# Mutating a minibinder against a low molecular weight phosphotyrosine protein phosphatase

The binder covered a surface made mostly of loops, with aromatic, aliphatic and acidic side chains and a short helical stretch at one edge. The surface belongs to a low molecular weight phosphotyrosine protein phosphatase from Bacteroidota.

Target sequence: MKILFVCLGNICRSPIAETVFNQLLAEKGLTEHYEIDSAGLDNYHEGELADPRMRRHAELHGYNITHRSRPIKPSDFNHFDLILGMDPSNIRELLSRASEANRHKIKLLGDYCQQHTVDAIPDPYLGVDKDFEYVIELVEDACAGLLLEIESNGEHTRS

Starting binder, 85 residues: QESFYFSFLTDEGYDEFMEYFREVLLKIAKELSEEGAEEKFKELKEQLVKEVLEEAKKLGASEKEIEKFKKRSKYDFIVIKKRYF

Backbone model:
Amino acid sequence: MKILFVCLGNICRSPIAETVFNQLLAEKGLTEHYEIDSAGLDNYHEGELADPRMRRHAELHGYNITHRSRPIKPSDFNHFDLILGMDPSNIRELLSRASEANRHKIKLLGDYCQQHTVDAIPDPYLGVDKDFEYVIELVEDACAGLLLEIESNGEHTRS
Amino acid sequence: QESFYFSFLTDEGYDEFMEYFREVLLKIAKELSEEGAEEKFKELKEQLVKEVLEEAKKLGASEKEIEKFKKRSKYDFIVIKKRYF
């Protein structure tokens, strides 16, 4: 299964989503069945580590974000099986770039939450500590729900 | 002159400077949004960026460091403008 997490800058939401999902896979012994990456809709932070505030808050929860920002590439739409945007603005931009054949791959990460009902994983960039903590809370819930759905479908599939 | 500009040359100092720069832009945007003065915000941001780049060059910043600052300032401007204007 090949999954790409996408936000605007690839410095806050998509790096923590990638990191949380990878740690969940490792805890369940599933890492070798997945390819996980993250990317941004722009390139202004290309090559940079995640936002220092996002890294600090992630570290408090036992996560180590090592991803360096990269822009999404045209080839990503064919390569990945699932492309997860953080908010409706991300989804609109992804859909505008995707071919008709690839549009079905594009989903909102927040729709997979089991303990929350949200329209978006909000951008914490102009926020304060609690906004970064809230992003982690939503991402943990959404990643757990996403994995449950993927693995449940795999268990029901014979072919 | 300012310690933040000198710190511009390290990753830690750069991150501290960019937090300060973002705070300055936020203050300007909040003040100007009350008047709906989006074009004035753009003009002040461009002036501030120019002043930072002139000081960074005096302190010996590389072309790579200068381009990094330019890209980050554009990102900050876009995000702040979207929120307040």

The binder's third helix lay across the target loops carrying Leu8, Gly9 and Ile11; Asp42, Tyr44, His45 and Glu48; and Tyr125 and Leu126. Its first helix reached the target's Pro52, Arg53, Tyr125 and Leu126. All structures and effects on binding here were computed from modelled complexes, and none was measured. Mutations always refer to the binder, and each design was built on and compared with the best design so far.

## Design 1

K68Y/R72N/Y75F was strongly disfavored by the calculation, and no reliable complex emerged. On the binder's third helix, Lys68 had touched the target's Glu48, while Arg72 had formed a salt bridge with Glu48 and a hydrogen bond with His45. Binder Tyr75 had nestled among the target's Leu8, Gly9, Ile11, Asp42, Tyr44, His45 and Tyr125. Losing two positive charges or the tyrosine hydroxyl could each have mattered.

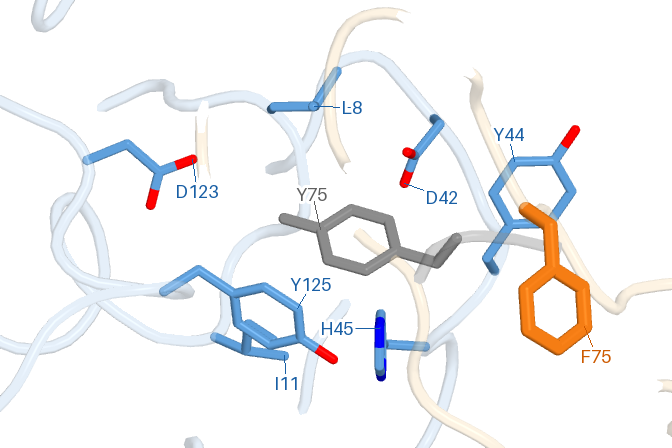
Y75F laid onto the earlier pose near target Leu8, Tyr44, His45 and Tyr125, with the old side chain gray, the new one orange and target residues blue. Throughout, dashed lines are the polar contacts of just the one model drawn; the description keeps to bonds found in a majority of the models.

## Design 2

Y75I was predicted to bind far more weakly. Its placement on the target was uncertain, but a short, branched isoleucine probably could not fill the pocket as the flat tyrosine ring had.

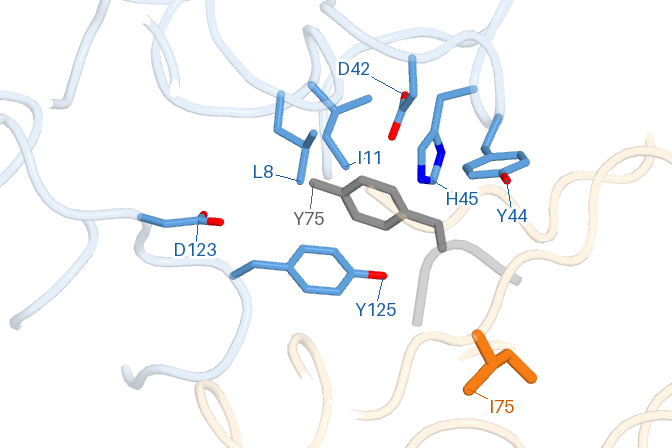
Y75I laid onto the earlier pose among target Leu8, Ile11, Tyr44, His45 and Tyr125.

## Design 3

The predicted effect of E23N/K74Q/I78K was positive, and it became the best design so far. On the third helix, Lys78 exchanged the isoleucine's contact with target Tyr44 for a salt bridge with target Asp42. Gln74 rested on Tyr44 as the lysine had, and binder position 23 had no steady contact before or after. The new charge pair was a plausible source of the gain, though it was not isolated.

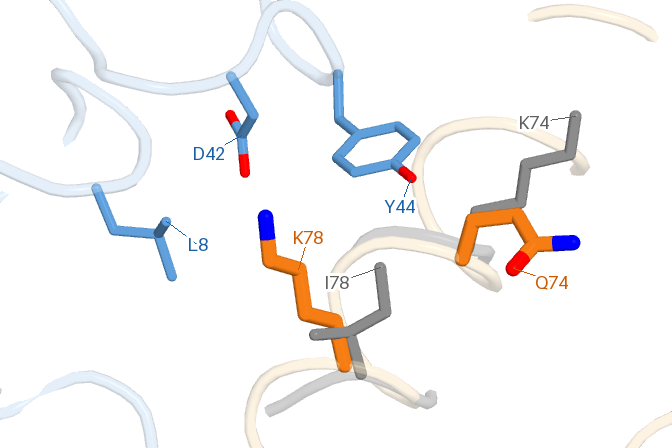
I78K and K74Q beside target Leu8, Asp42 and Tyr44.

## Design 4

R22Y was predicted to be very harmful, and left the binding mode unresolved. Arg22, on the binder's first helix, had lain against target Tyr125 and Leu126, close to the like charge of Arg53. Removing that possible repulsion did not help, perhaps because a rigid ring fitted the space less well than a long, flexible chain.

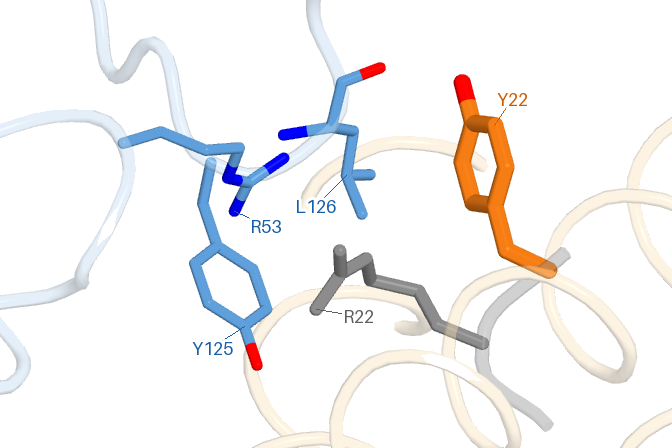
R22Y laid onto the earlier pose near target Arg53, Tyr125 and Leu126.

## Design 5

K68R was predicted to bind more tightly and was carried forward. The binder's lysine had only grazed target Glu48, whereas the longer arginine settled against it and formed a salt bridge. Binder Arg72 lost its own bridge to Glu48, so the gain may have reflected a better-placed charge pair.

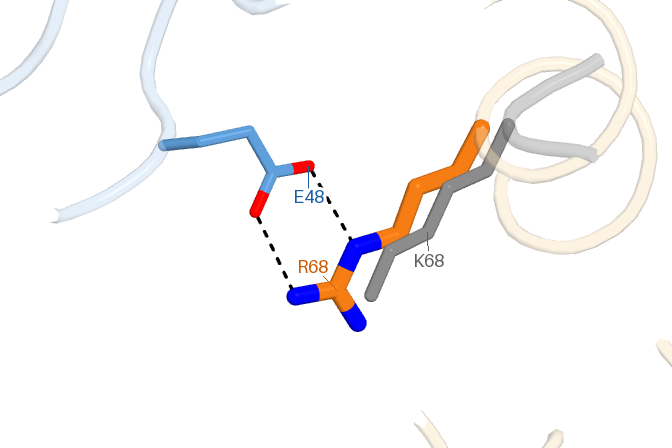
K68R beside target Glu48.

## Design 6

The calculation favored L59K/K71R/R72H/K82M, and all four mutations were kept. Arg71 preserved the lysine's contact with target Tyr44, adding a hydrogen bond to its backbone and a salt bridge with Glu48. His72 hydrogen-bonded to both His45 and Glu48 of the target, where the arginine had bonded to His45 alone. Met82 gave up a hydrogen bond to target Ser89, and position 59, on the second helix, stayed clear of the target.

Binder Arg68 lost its bridge to Glu48 and Asp15 slipped from target Pro52, while binder Arg22, Tyr75 and Val79 gained contacts. The richer polar network at positions 71 and 72 may have outweighed the losses.

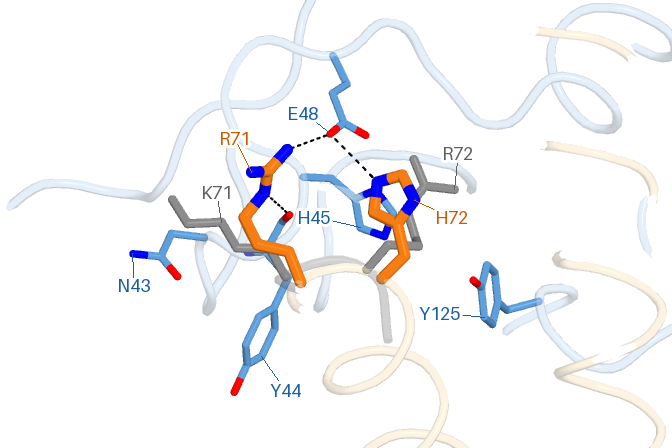
R72H and K71R near target Tyr44, His45 and Glu48.

## Design 7

Y75Q/K78H/V79Q had a large negative predicted effect. Binder Gln75 hydrogen-bonded to target His45 but no longer reached Leu8, Gly9 or Ile11. His78 lost the salt bridge to target Asp42, and Gln79 gained a hydrogen bond to target Asp123 while leaving Leu126. The new hydrogen bonds apparently could not repay the lost packing and charge pair.

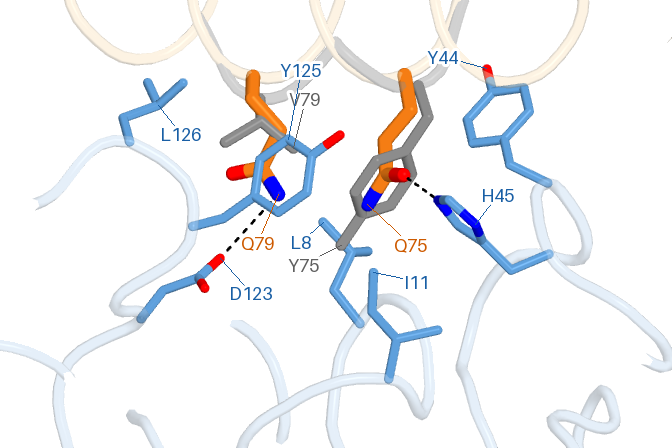
Y75Q and V79Q among target Leu8, Ile11, His45, Asp123, Tyr125 and Leu126.

## Design 8

D15K/R22K was heavily disfavored by the calculation, which found no dependable binding geometry. Binder Asp15 had only brushed target Pro52, while Arg22 had hydrogen-bonded to target Tyr125 and leaned on it and Leu126. Lysine lacks arginine's flat guanidinium group, and Lys15 added positive charge near the helix bearing target Arg53. Either could have contributed.

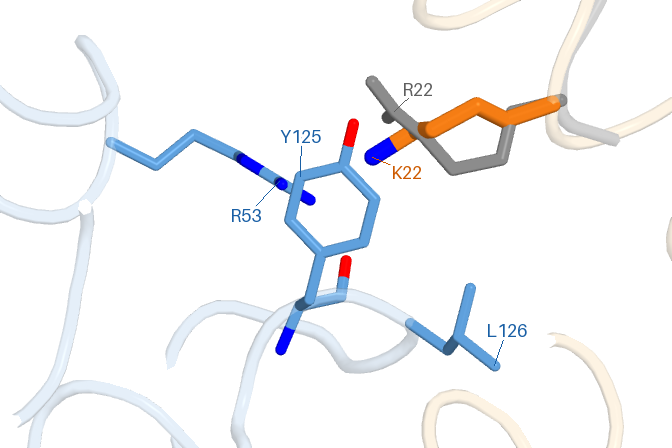
R22K laid onto the earlier pose near target Arg53, Tyr125 and Leu126.

## Design 9

R71W/Y75Q/K78T/R83Y was predicted to bind much more weakly, and its docking was too uncertain to read. It removed the binder's charged partners for target Glu48 and Asp42, the pocket tyrosine, and the arginine that had rested on target Leu126. No single loss could be blamed.

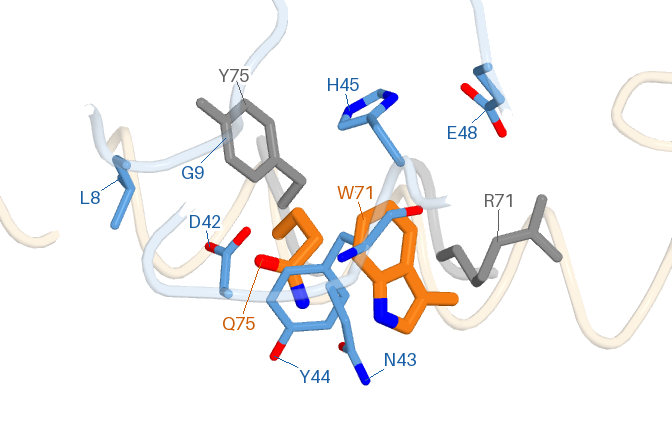
Y75Q and R71W laid onto the earlier pose near target Leu8, Asp42, Tyr44, His45 and Glu48.

## Design 10

L9K/D76L was predicted to be helpful and became the best design so far. Binder position 9, in a loop, made no steady contact either way. On the third helix, Leu76 lost the aspartate's hydrogen bond to target Tyr125 but still lay against that residue. Burying a nonpolar side chain beside the ring may have cost less than burying a carboxylate. Binder Asp15 regained target Pro52, while Arg22 lost its hydrogen bond to Tyr125 and its contact with Leu126.

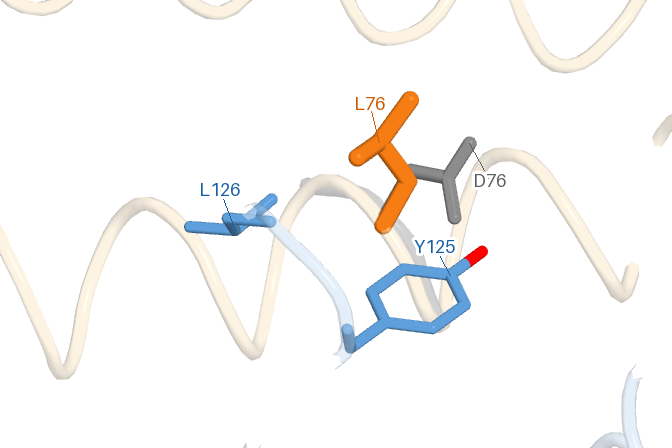
D76L beside target Tyr125 and Leu126.

## Design 11

E19D was predicted to be harmless but no real improvement, and was not kept. The glutamate, on the binder's first helix, had no steady partner, and the aspartate only skimmed target Arg53. Binder Arg22 touched target Leu126 again, with little apparent consequence.

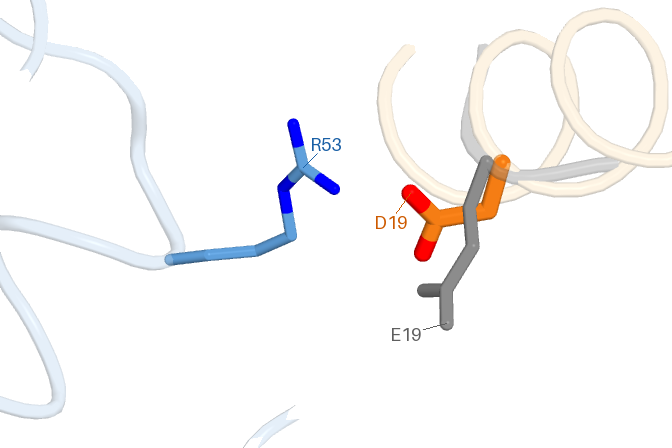
E19D near target Arg53.

## Design 12

For D15S/L76F/K78T/V79N, the predicted effect was strongly negative. Binder Ser15 left target Pro52, and Thr78 lost the salt bridge with Asp42. Phe76 and Asn79 both touched target Tyr125 and Leu126, although a polar amide probably suited that patch less than valine. Binder His72 also lost its hydrogen bond to target His45, and Tyr75 lost one to the backbone of Gly9, suggesting that the disturbance reached the pocket.

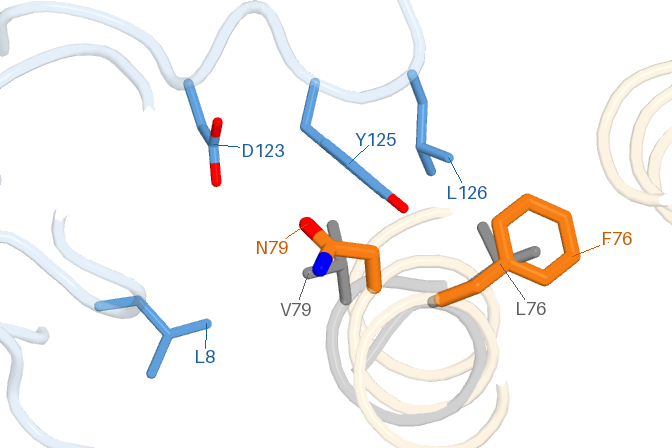
V79N and L76F near target Leu8, Asp123, Tyr125 and Leu126.

## Design 13

The calculation strongly disfavored R22V/L26N/R68Q/Q74E. Binder Val22 touched target Leu126 in place of Tyr125, Asn26 lost the leucine's contact with Leu126, and Gln68 and Glu74 had no steady partners. Binder Arg71 lost its bonds to target Glu48 and the Tyr44 backbone, and Asp15 left Pro52. New contacts from binder His72, Lys78 and Met82 apparently did not compensate for losses on both helices.

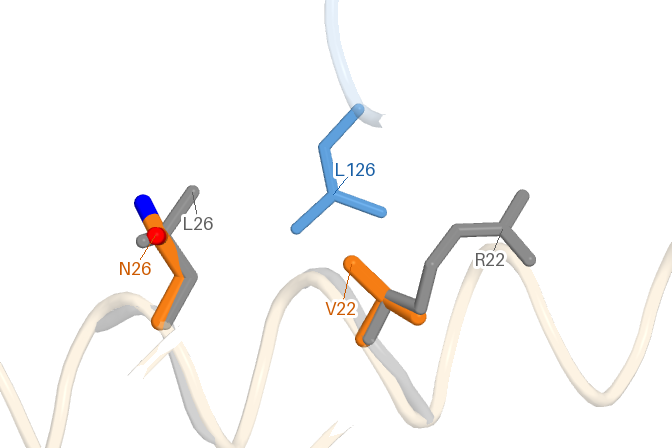
R22V and L26N near target Leu126, with the old binder laid onto the new pose.

## Design 14

Y75M/L76W was predicted to be very harmful, and no trustworthy arrangement of the two proteins was found. Methionine could not reproduce the hydrogen bond from binder Tyr75 to the target's Gly9 backbone, and tryptophan may have been too bulky beside target Tyr125.

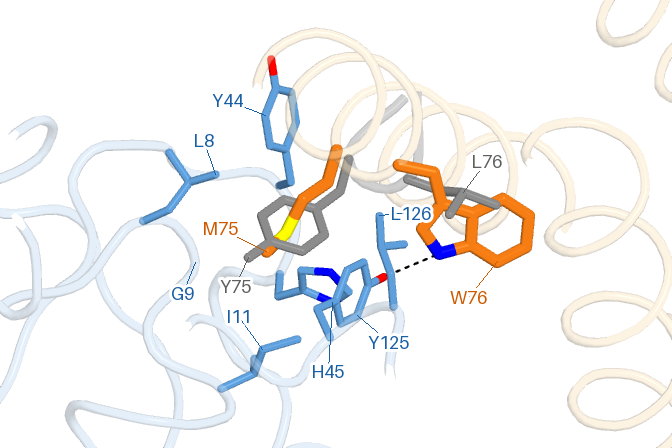
Y75M and L76W among target Leu8, Gly9, Tyr44, His45, Tyr125 and Leu126.

## Design 15

F21L/K45H/K70F left predicted binding about the same and was set aside. These positions, one on each binder helix, had no steady target contact before or after, which fitted the neutral result. Binder Arg71 stopped packing against target Tyr44 at no evident cost.

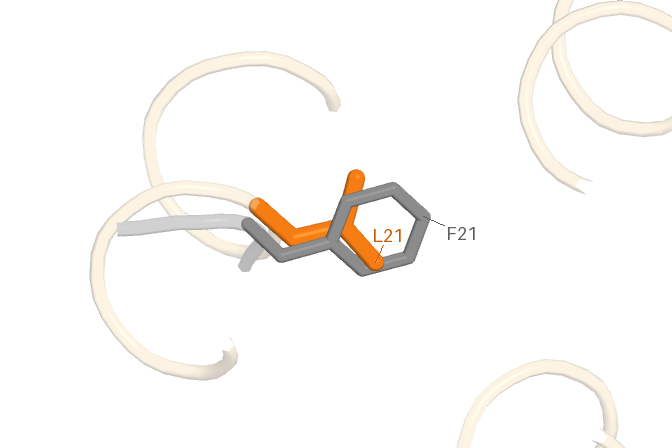
F21L, with no target residue close enough to be drawn.

## Design 16

Y75S was predicted to bind more weakly. Binder Ser75 touched target Tyr44 and hydrogen-bonded to His45, but lost Leu8, Gly9, Ile11, Asp42 and Tyr125. A hydroxyl on so short a side chain probably left most of the pocket empty.

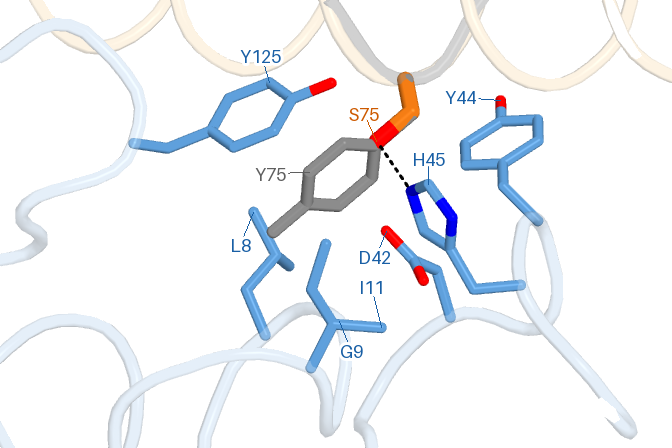
Y75S among target Leu8, Gly9, Ile11, Asp42, Tyr44, His45 and Tyr125.

## Design 17

Y75M was disfavored by the calculation. Binder Met75 reached target Gly9, Ile11, Tyr44, His45 and Tyr125, but missed Leu8, Asp42 and the hydrogen bond to the Gly9 backbone. Nonpolar length apparently replaced only part of what tyrosine offered. The drop was smaller than in design 14, suggesting that Trp76 had added to the harm there.

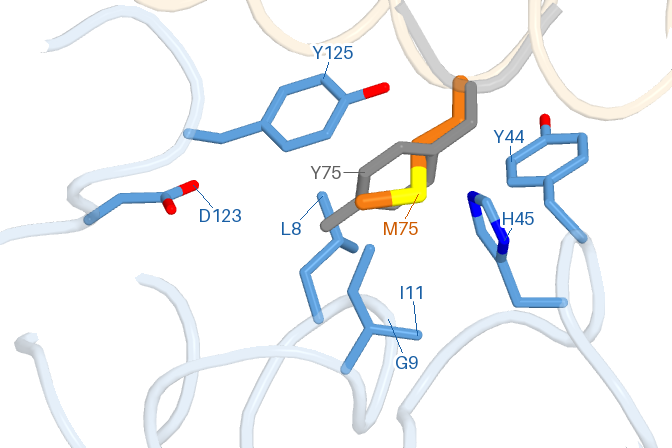
Y75M among target Leu8, Gly9, Ile11, Tyr44, His45 and Tyr125.

## The best design and what the predictions favor

Design 10 was the best overall, with a confidently modelled interface and far tighter predicted binding than the start. It carried L9K/E23N/L59K/K68R/K71R/R72H/K74Q/D76L/I78K/K82M.

Final sequence: QESFYFSFKTDEGYDEFMEYFRNVLLKIAKELSEEGAEEKFKELKEQLVKEVLEEAKKKGASEKEIERFKRHSQYLFKVIKMRYF

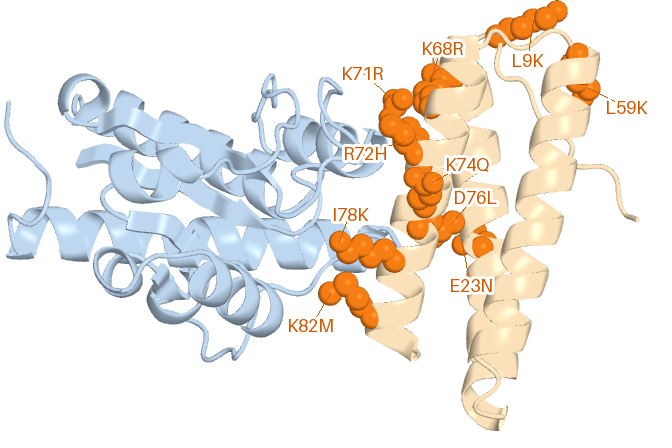
The whole final complex, with the target pale blue, the binder pale orange and side chains that differ from the start shown as orange spheres.

Above all, the predictions favor tyrosine at binder position 75, filling the pocket between the target's loops and hydrogen-bonding to the Gly9 backbone. Isoleucine, serine and methionine were each disfavored alone, while phenylalanine and glutamine appeared only in disfavored combinations.

Beside the pocket, they favor positive and hydrogen-bonding partners for the target's acidic loop: binder Lys78 for Asp42, Arg71 for Glu48 and the Tyr44 backbone, and His72 for His45 and Glu48. These arrived with other mutations, so their individual value is inferred. Arg68 was predicted to help alone, though its salt bridge did not persist.

Over target Tyr125 and Leu126, the predictions favor aliphatic side chains at binder positions 26, 76, 79 and 80, flanked by Arg22 and Arg83. They argue against replacing Arg22, despite its closeness to target Arg53. Less certainly, they also argue against large aromatics at 76, polar amides at 26 or 79, and giving up the positive charge at 78.